Designing a minibinder against a YCII-related domain

The target is a YCII-related domain-containing protein, or possibly one domain of it, and the binder is a helical miniprotein of 92 residues.

Target sequence: MRYVVLIEYTDPAAREEALERHRRYLAQGRERGVVLESGAFADGKGGMYILDLPDEHSARDFVAHDPYWEAKLKLTIRAWLATKAK

Starting binder: SGLTPEQLRAIERAATRGLHFQYVPDEASKRRFRAAAIRQVSRQFGVPEAEVRPEYDALLRRLMSDEKLVRPLRALGAELRAEARRRRGARQ

This is the structural model for those sequences.
């Protein structure tokens, strides 16, 4: 199942403090096939990553250890029924 | 085994994701992930969980023996736990 995680930079100072740990966390998630894609929005106000995990509990467990989650930024999780390009 | 190459590749992908949950989240998270991952592969291919489980565990054990894969995960997990302890200590 795919899960979209939306990030809002509700506290820019807290984001900056957690940024390098967050990047390492997502890089490792990509290396393991947990994170399919990740990036910041061009408007600089947030970002997004896509999880490939077997259920919502696994997605919540992953997000709960994201340094951005621990820094109290706003992260939301939505299950995503993707249609792929041919 | 009686599993097809496609099924074994799916189990390997599941175990590769499972490696993250061995070292970064807590004990409960890794047990939940294992159960959910085995169930997902079982449902996807119509294969009993009892046939998936030993292959998943064997593949995960092999991945856990690869220091190149494990070292960065172990280091990251330790850092995140230390940060969580510091935050809890600051509040108490």
């Amino acid at each position: 199942m795919r899960y979209v995680v939306l990030i809002e930079y509700t506290d820019p100072a807290a984001r900056e403090e957690a940024l390098e740990r967050h990047r390492r966390y997502l890089a490792q998630g990509r290396e393991r096939g947990v994170v399919l894609e990740s990036g910041a929005f061009a408007d600089g106000k947030g970002g997004m990553y896509i999880l490939d995990l077997p259920d919502e509990h696994s997605a919540r467990d992953f997000v709960a250890h994201d340094p951005y989650w621990e820094a109290k930024l706003k992260l939301t999780i939505r299950a995503w029924l993707a249609t792929k390009a041919k | 085994s009686g599993l097809t190459p496609e099924q074994l590749r799916a189990i390997e992908r599941a175990a590769t994701r499972g490696l993250h949950f061995q070292y970064v989240p807590d004990e409960a998270s890794k047990r939940r992930f294992r159960a959910a991952a085995i169930r997902q592969v079982s449902r996807q291919f119509g294969v009993p969980e009892a046939e998936v489980r030993p292959e998943y565990d064997a593949l995960l054990r092999r991945l856990m023996s690869d220091e190149k894969l494990v070292r960065p995960l172990r280091a990251l997990g330790a850092e995140l736990r230390a940060e969580a302890r510091r935050r809890r200590g600051a509040r108490q």

The site on the target spans a helical stretch from E17 to R32, a second helical region around D61, F62 and H65, and the neighbouring strand and loop residues G33, V34 and D52 to D55. The binder meets it with helices 1, 2 and 4 and the loop after helix 1. Each variant makes one edit to the incumbent, the best design so far. All structures and effects described here come from computational predictions of the interface, not from measurements.

1. E79->K, in helix 4, is predicted to make the binder hold the target less well. The glutamate rests against target R21 and forms a salt bridge with target R24. Lysine loses both contacts and puts a positive charge beside R24, so repulsion is a likely cause. The starting design remains the incumbent.

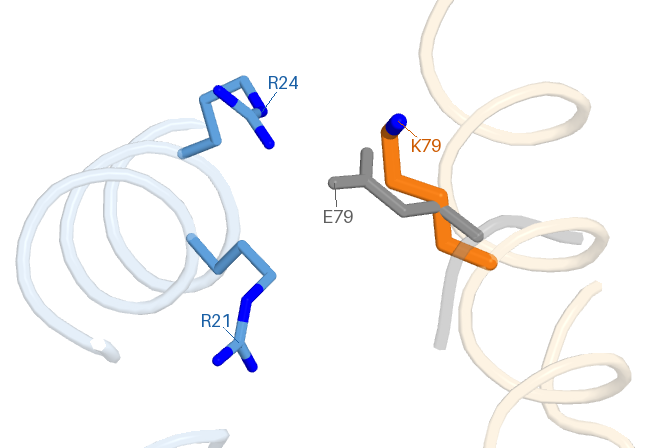
E79->K beside target R21 and R24, with the old side chain in gray, the new one in orange and target residues in blue. Each close-up shows one of several predicted models, with close polar atoms joined by dashes; the description keeps to bonds found in a majority of the models.

2. The binder is altered by H20->F in helix 1, and its modelled grip tightens. Histidine lies against target Y25, R32 and F62. Phenylalanine keeps these neighbours and adds Q28, G29 and V34. A larger, nonpolar ring probably fills this partly aromatic pocket better. This variant becomes the incumbent.

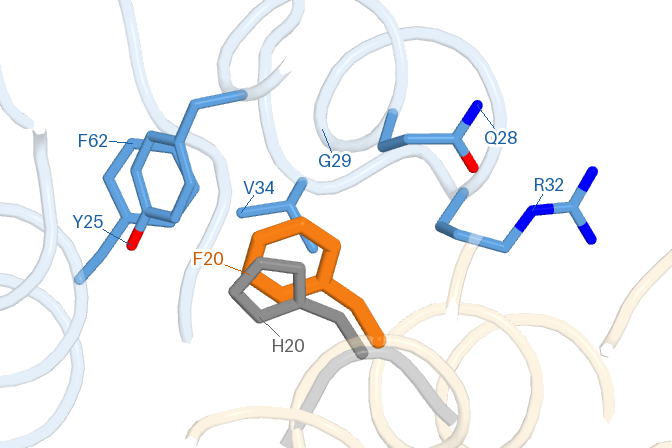
H20->F among target Y25, Q28, G29, R32, V34 and F62.

3. The D26->S edit, in the loop after helix 1, leaves predicted affinity about the same. Aspartate touches target H65 and sits near the like charge of target D61. Serine removes that charge and makes a backbone hydrogen bond to H65, but with no net benefit, so it is not kept.

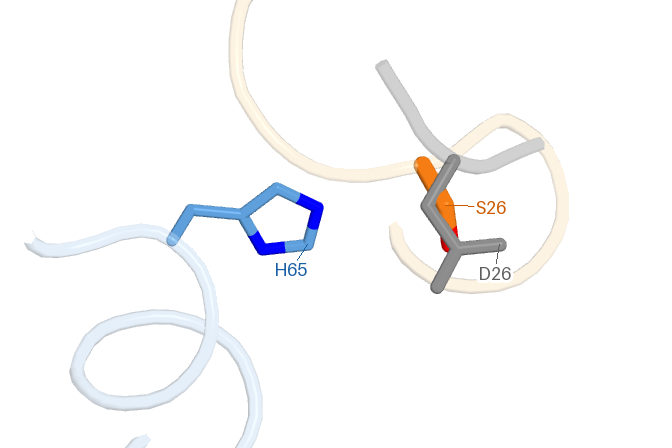
D26->S next to target H65.

4. Introducing A37->L into helix 2 lowers computed affinity. Alanine only grazes target P54, whereas leucine presses against it. Meanwhile binder F33 loses P54 and picks up target S58 and D61, suggesting that the added bulk displaces a well-placed neighbour. Alanine stays.

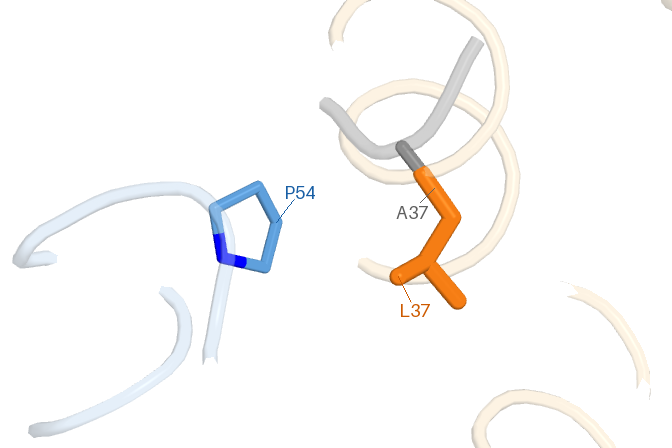
A37->L next to target P54.

5. With A75->K in helix 4, the binder is expected to bind much as before. Neither side chain makes a lasting contact with the target, which probably explains the indifference. The incumbent stands.

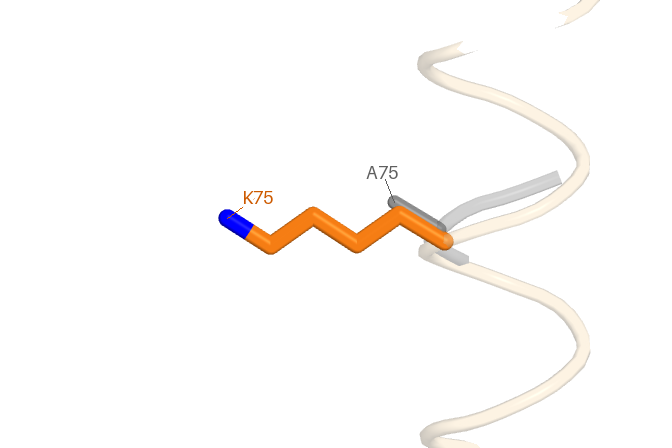
A75->K, with no target residue near enough to be drawn.

6. Altering helix 1 by F21->R greatly loosens the predicted grip. Phenylalanine sits on target V34 and L53, both hydrophobic. The arginine variant yields no reliable model of the complex, so its contacts are unknown, but a charged group is plausibly a poor fit for this patch. Phenylalanine is retained.

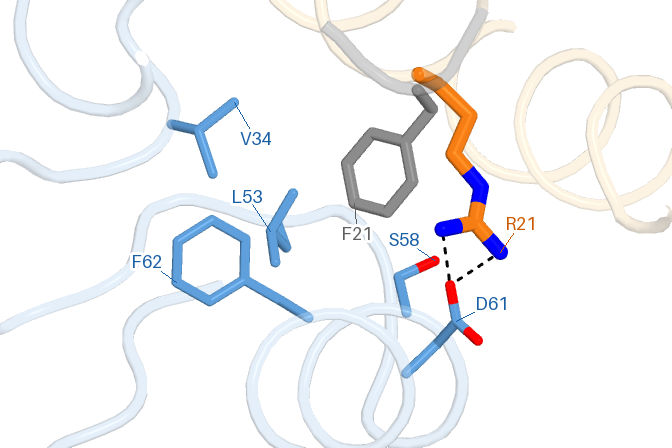
F21->R with target V34, L53, S58, D61 and F62.

7. The R87->N edit, late in helix 4, has little effect on modelled affinity. Arginine leans on target E70 and hydrogen-bonds to its backbone, but also lies near the positive target R21. Asparagine drops the charge and still hydrogen-bonds to E70. The trade appears even, and the edit is not adopted.

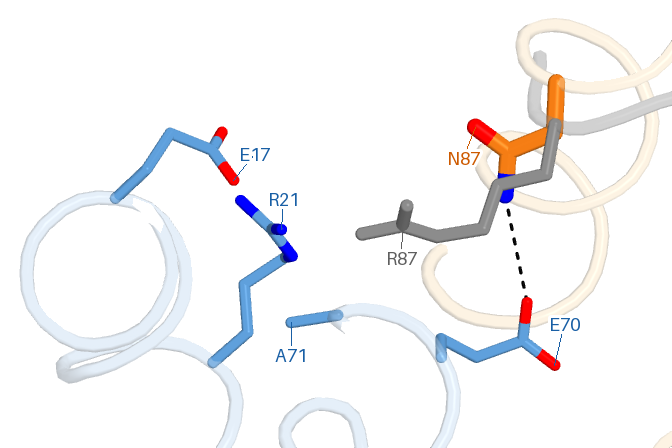
R87->N with target E17, R21, E70 and A71.

8. Introducing L73->F into helix 4 sharply lowers predicted affinity. Both side chains lie against target Q28 and R32. Nearby, binder P72 loses its contact with Q28 while binder L69 gains one with R32. The rigid ring may shift how the helix sits, though these small changes hardly explain so large a loss. Leucine stays.

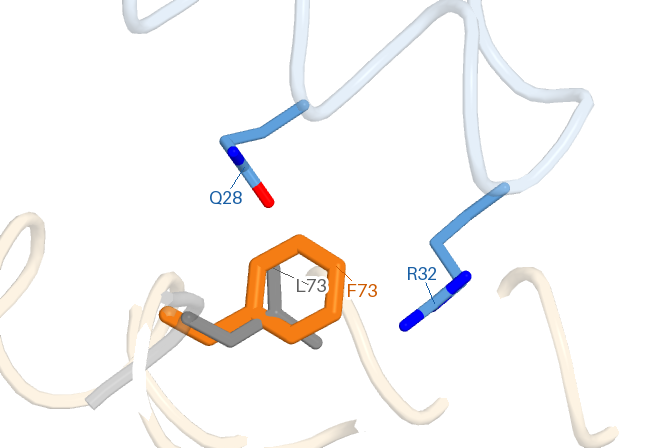
L73->F against target Q28 and R32.

9. A36->L, in helix 2, makes the computed binding far weaker. Alanine already fits against target P54, and leucine extends that contact to D55. There is probably too little room here for a branched side chain, which also brings nonpolar bulk up to an acidic residue. The edit is discarded.

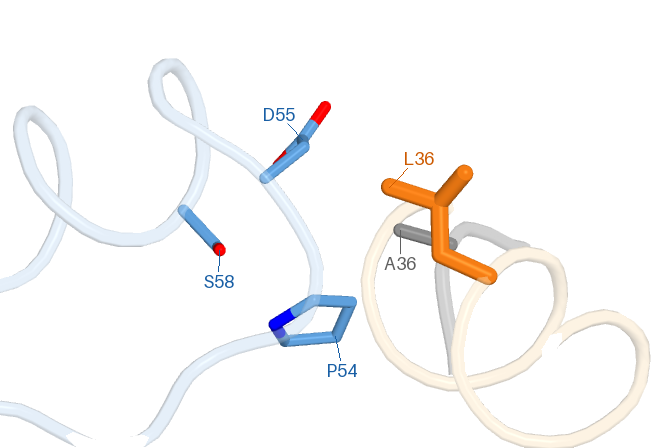
A36->L with target P54, D55 and S58.

10. Helix 1 is altered by R17->T, and the expected grip stays about as it was. Arginine lies across target G33 and V34 and forms a salt bridge with target D52. Threonine keeps only V34 of these but hydrogen-bonds to the backbone of target R32, which may compensate. The incumbent keeps arginine.

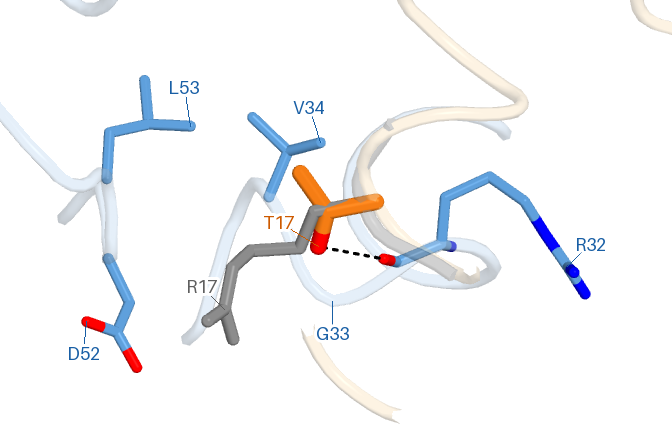
R17->T with target R32, G33, V34, D52 and L53.

11. The P72->L edit in helix 4 severely compromises predicted affinity. Proline nestles against target Q28, while the leucine variant cannot be placed on the target with confidence. Extra bulk or a change in local backbone shape could be responsible, but there are no trustworthy contacts to decide. Proline remains.

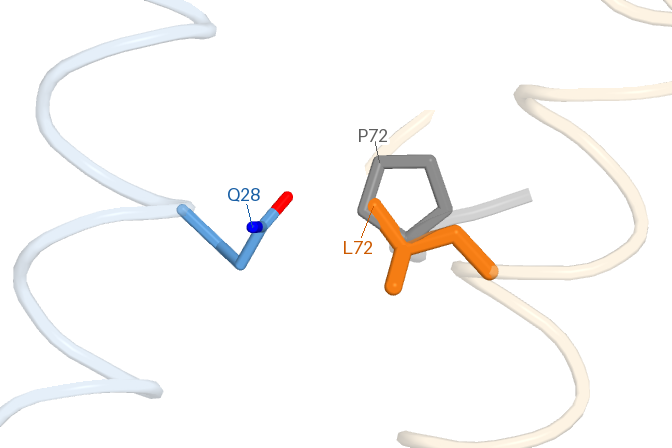
P72->L next to target Q28.

12. Introducing L69->K into helix 4 raises modelled affinity. Leucine scarcely reaches target R32, whereas lysine lies against it, despite their like charges. Binder V24 also trades target H65 for Y25, and binder L76 reaches target R24. Closer packing may help, but those two shifts also occur in variants that gain nothing, so the contacts explain the result only in part. This is the new incumbent, carrying F20 and K69.

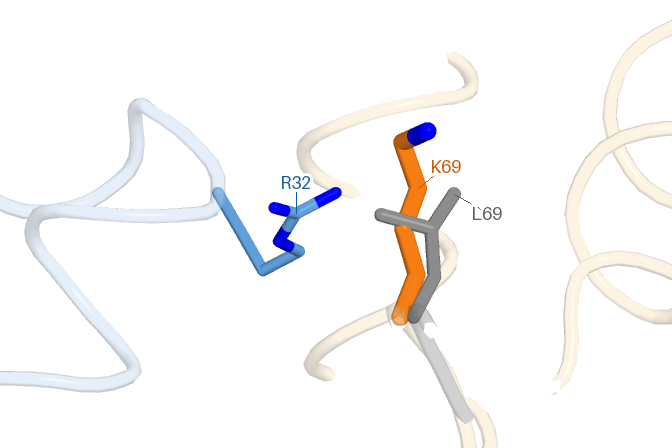
L69->K next to target R32.

13. P72->N is predicted to weaken binding. Asparagine largely gives up the proline's contact with target Q28. Farther off, binder R17 loses its hydrogen bonds to the backbone of target G33 and D52, and binder F21 loses target V34. Since leucine also costs affinity here, proline may help seat the binder as a whole. It is kept.

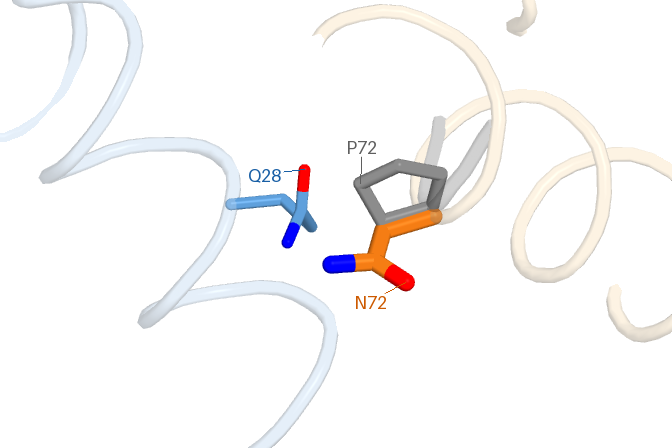
P72->N next to target Q28.

14. The binder is altered by R17->Q, with its computed grip essentially unchanged. Glutamine preserves the hydrogen bonds to the target backbone at R32, G33 and D52 and still covers G33 and V34, but gives up the packing and salt bridge with D52. Together with the threonine variant, this suggests that the charge is dispensable. The incumbent is unchanged.

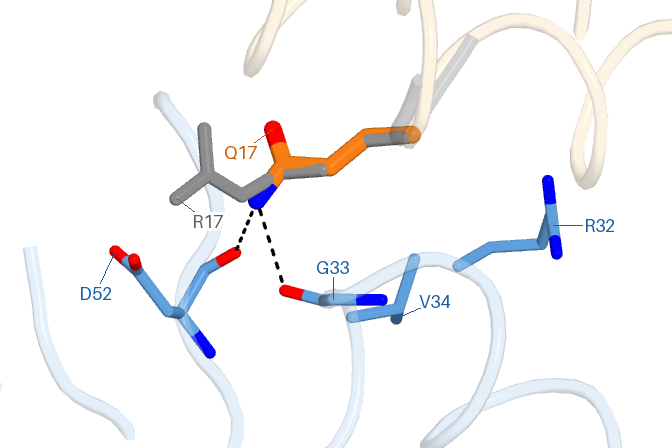
R17->Q with target R32, G33, V34 and D52.

15. The P25->L edit, in the loop after helix 1, boosts predicted affinity. Proline touches only target H65. Leucine reaches target D61 as well, and binder D26 gains a backbone hydrogen bond to H65. Either the longer reach or freeing the loop from proline's constraint could account for the gain. L25 joins F20 and K69 in the incumbent.

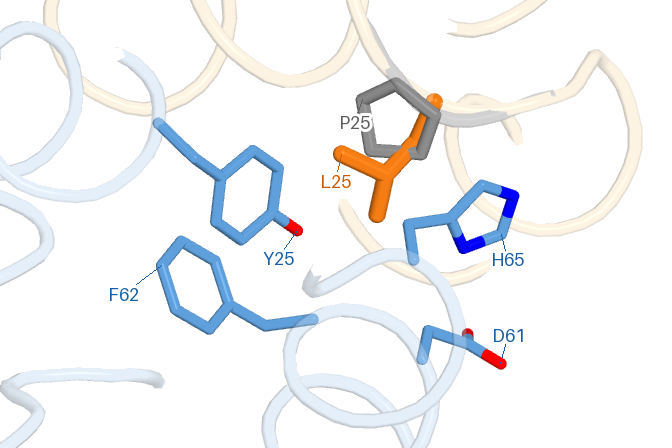
P25->L with target Y25, D61, F62 and H65.

16. Introducing E79->I into helix 4 keeps expected affinity about level. Isoleucine preserves the packing against target R21 but cannot form the salt bridge with target R24. That bridge therefore seems optional, and the earlier loss with lysine more likely reflects its positive charge or the lost packing. Glutamate stays.

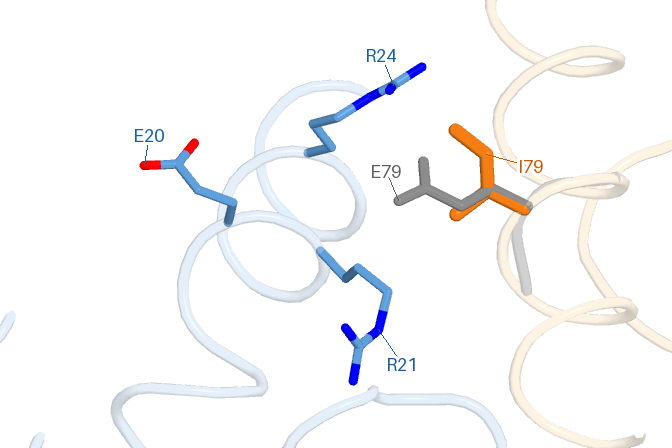
E79->I with target E20, R21 and R24.

17. L25->T makes little difference to the modelled binding. Threonine keeps target H65 and lets go of target D61, which now takes a hydrogen bond from binder S29. That bond may offset the lost contact, or what matters at this loop position may simply be replacing proline. Leucine is retained.

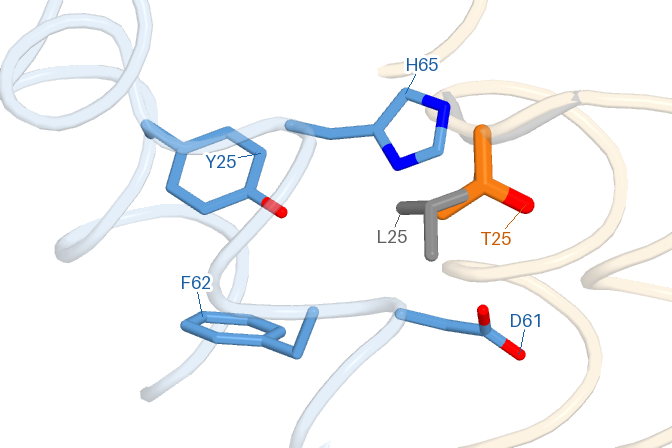
L25->T with target Y25, D61, F62 and H65.

18. Helix 4 is altered by E83->P, and the predicted grip holds about steady. Glutamate packs and forms a salt bridge with target R21, but sits near the like charge of target E17. Proline makes no persistent contact, and binder R87 moves onto R21, losing its own salt bridge to E17. The mixed charges at this edge may roughly cancel. The edit is not carried forward.

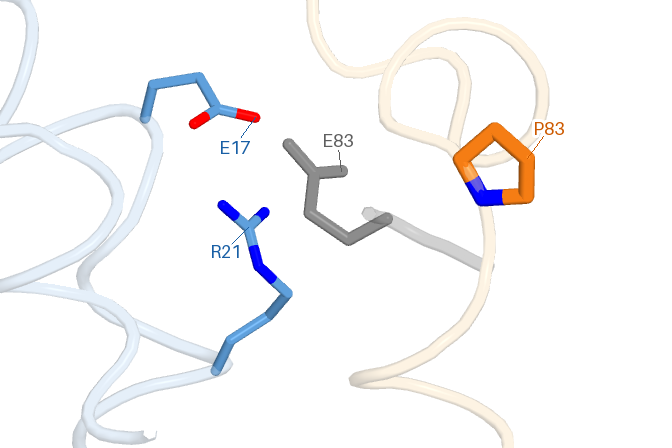
E83->P with target E17 and R21.

The best design overall combines H20->F, L69->K and P25->L. It is predicted to bind far better than the starting design, and its interface is modelled with confidence.

Final binder: SGLTPEQLRAIERAATRGLFFQYVLDEASKRRFRAAAIRQVSRQFGVPEAEVRPEYDALLRRLMSDEKKVRPLRALGAELRAEARRRRGARQ

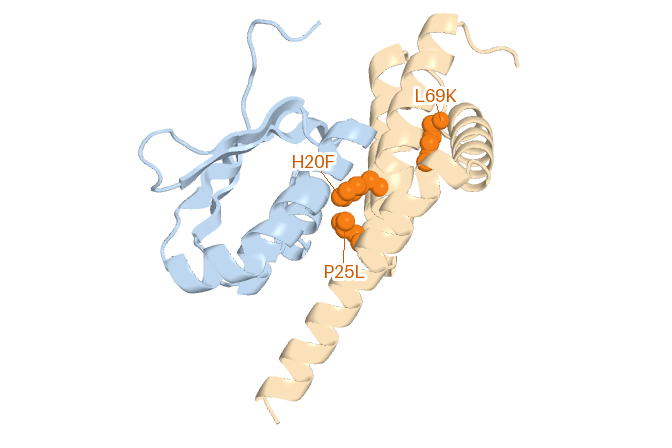
The whole final complex, with the target in pale blue, the binder in pale orange and the side chains that differ from the start as orange spheres.

Against this target, the predictions favor an aromatic core on binder helix 1, with F20 filling the pocket lined by target Y25, V34 and F62, and F21 covering target V34 and L53. In the following loop they favor leucine or threonine over proline at binder position 25, beside target H65. On helix 4 they favor P72 and L73 against target Q28 and, for L73, R32, with lysine preferred to leucine at position 69. Where helix 2 passes target P54, they favor small side chains at binder positions 36 and 37.

The polar contacts are more forgiving. Binder position 17 accepts arginine, glutamine or threonine, and single edits at binder positions 26, 75, 79, 83 and 87 can leave predicted affinity intact, even when a salt bridge is lost. What the predictions disfavor is arginine in place of F21, lysine at 79 facing target R24, replacing P72, and added bulk at 36, 37 or 73, where a larger side chain fares worse even though it keeps or extends its contacts.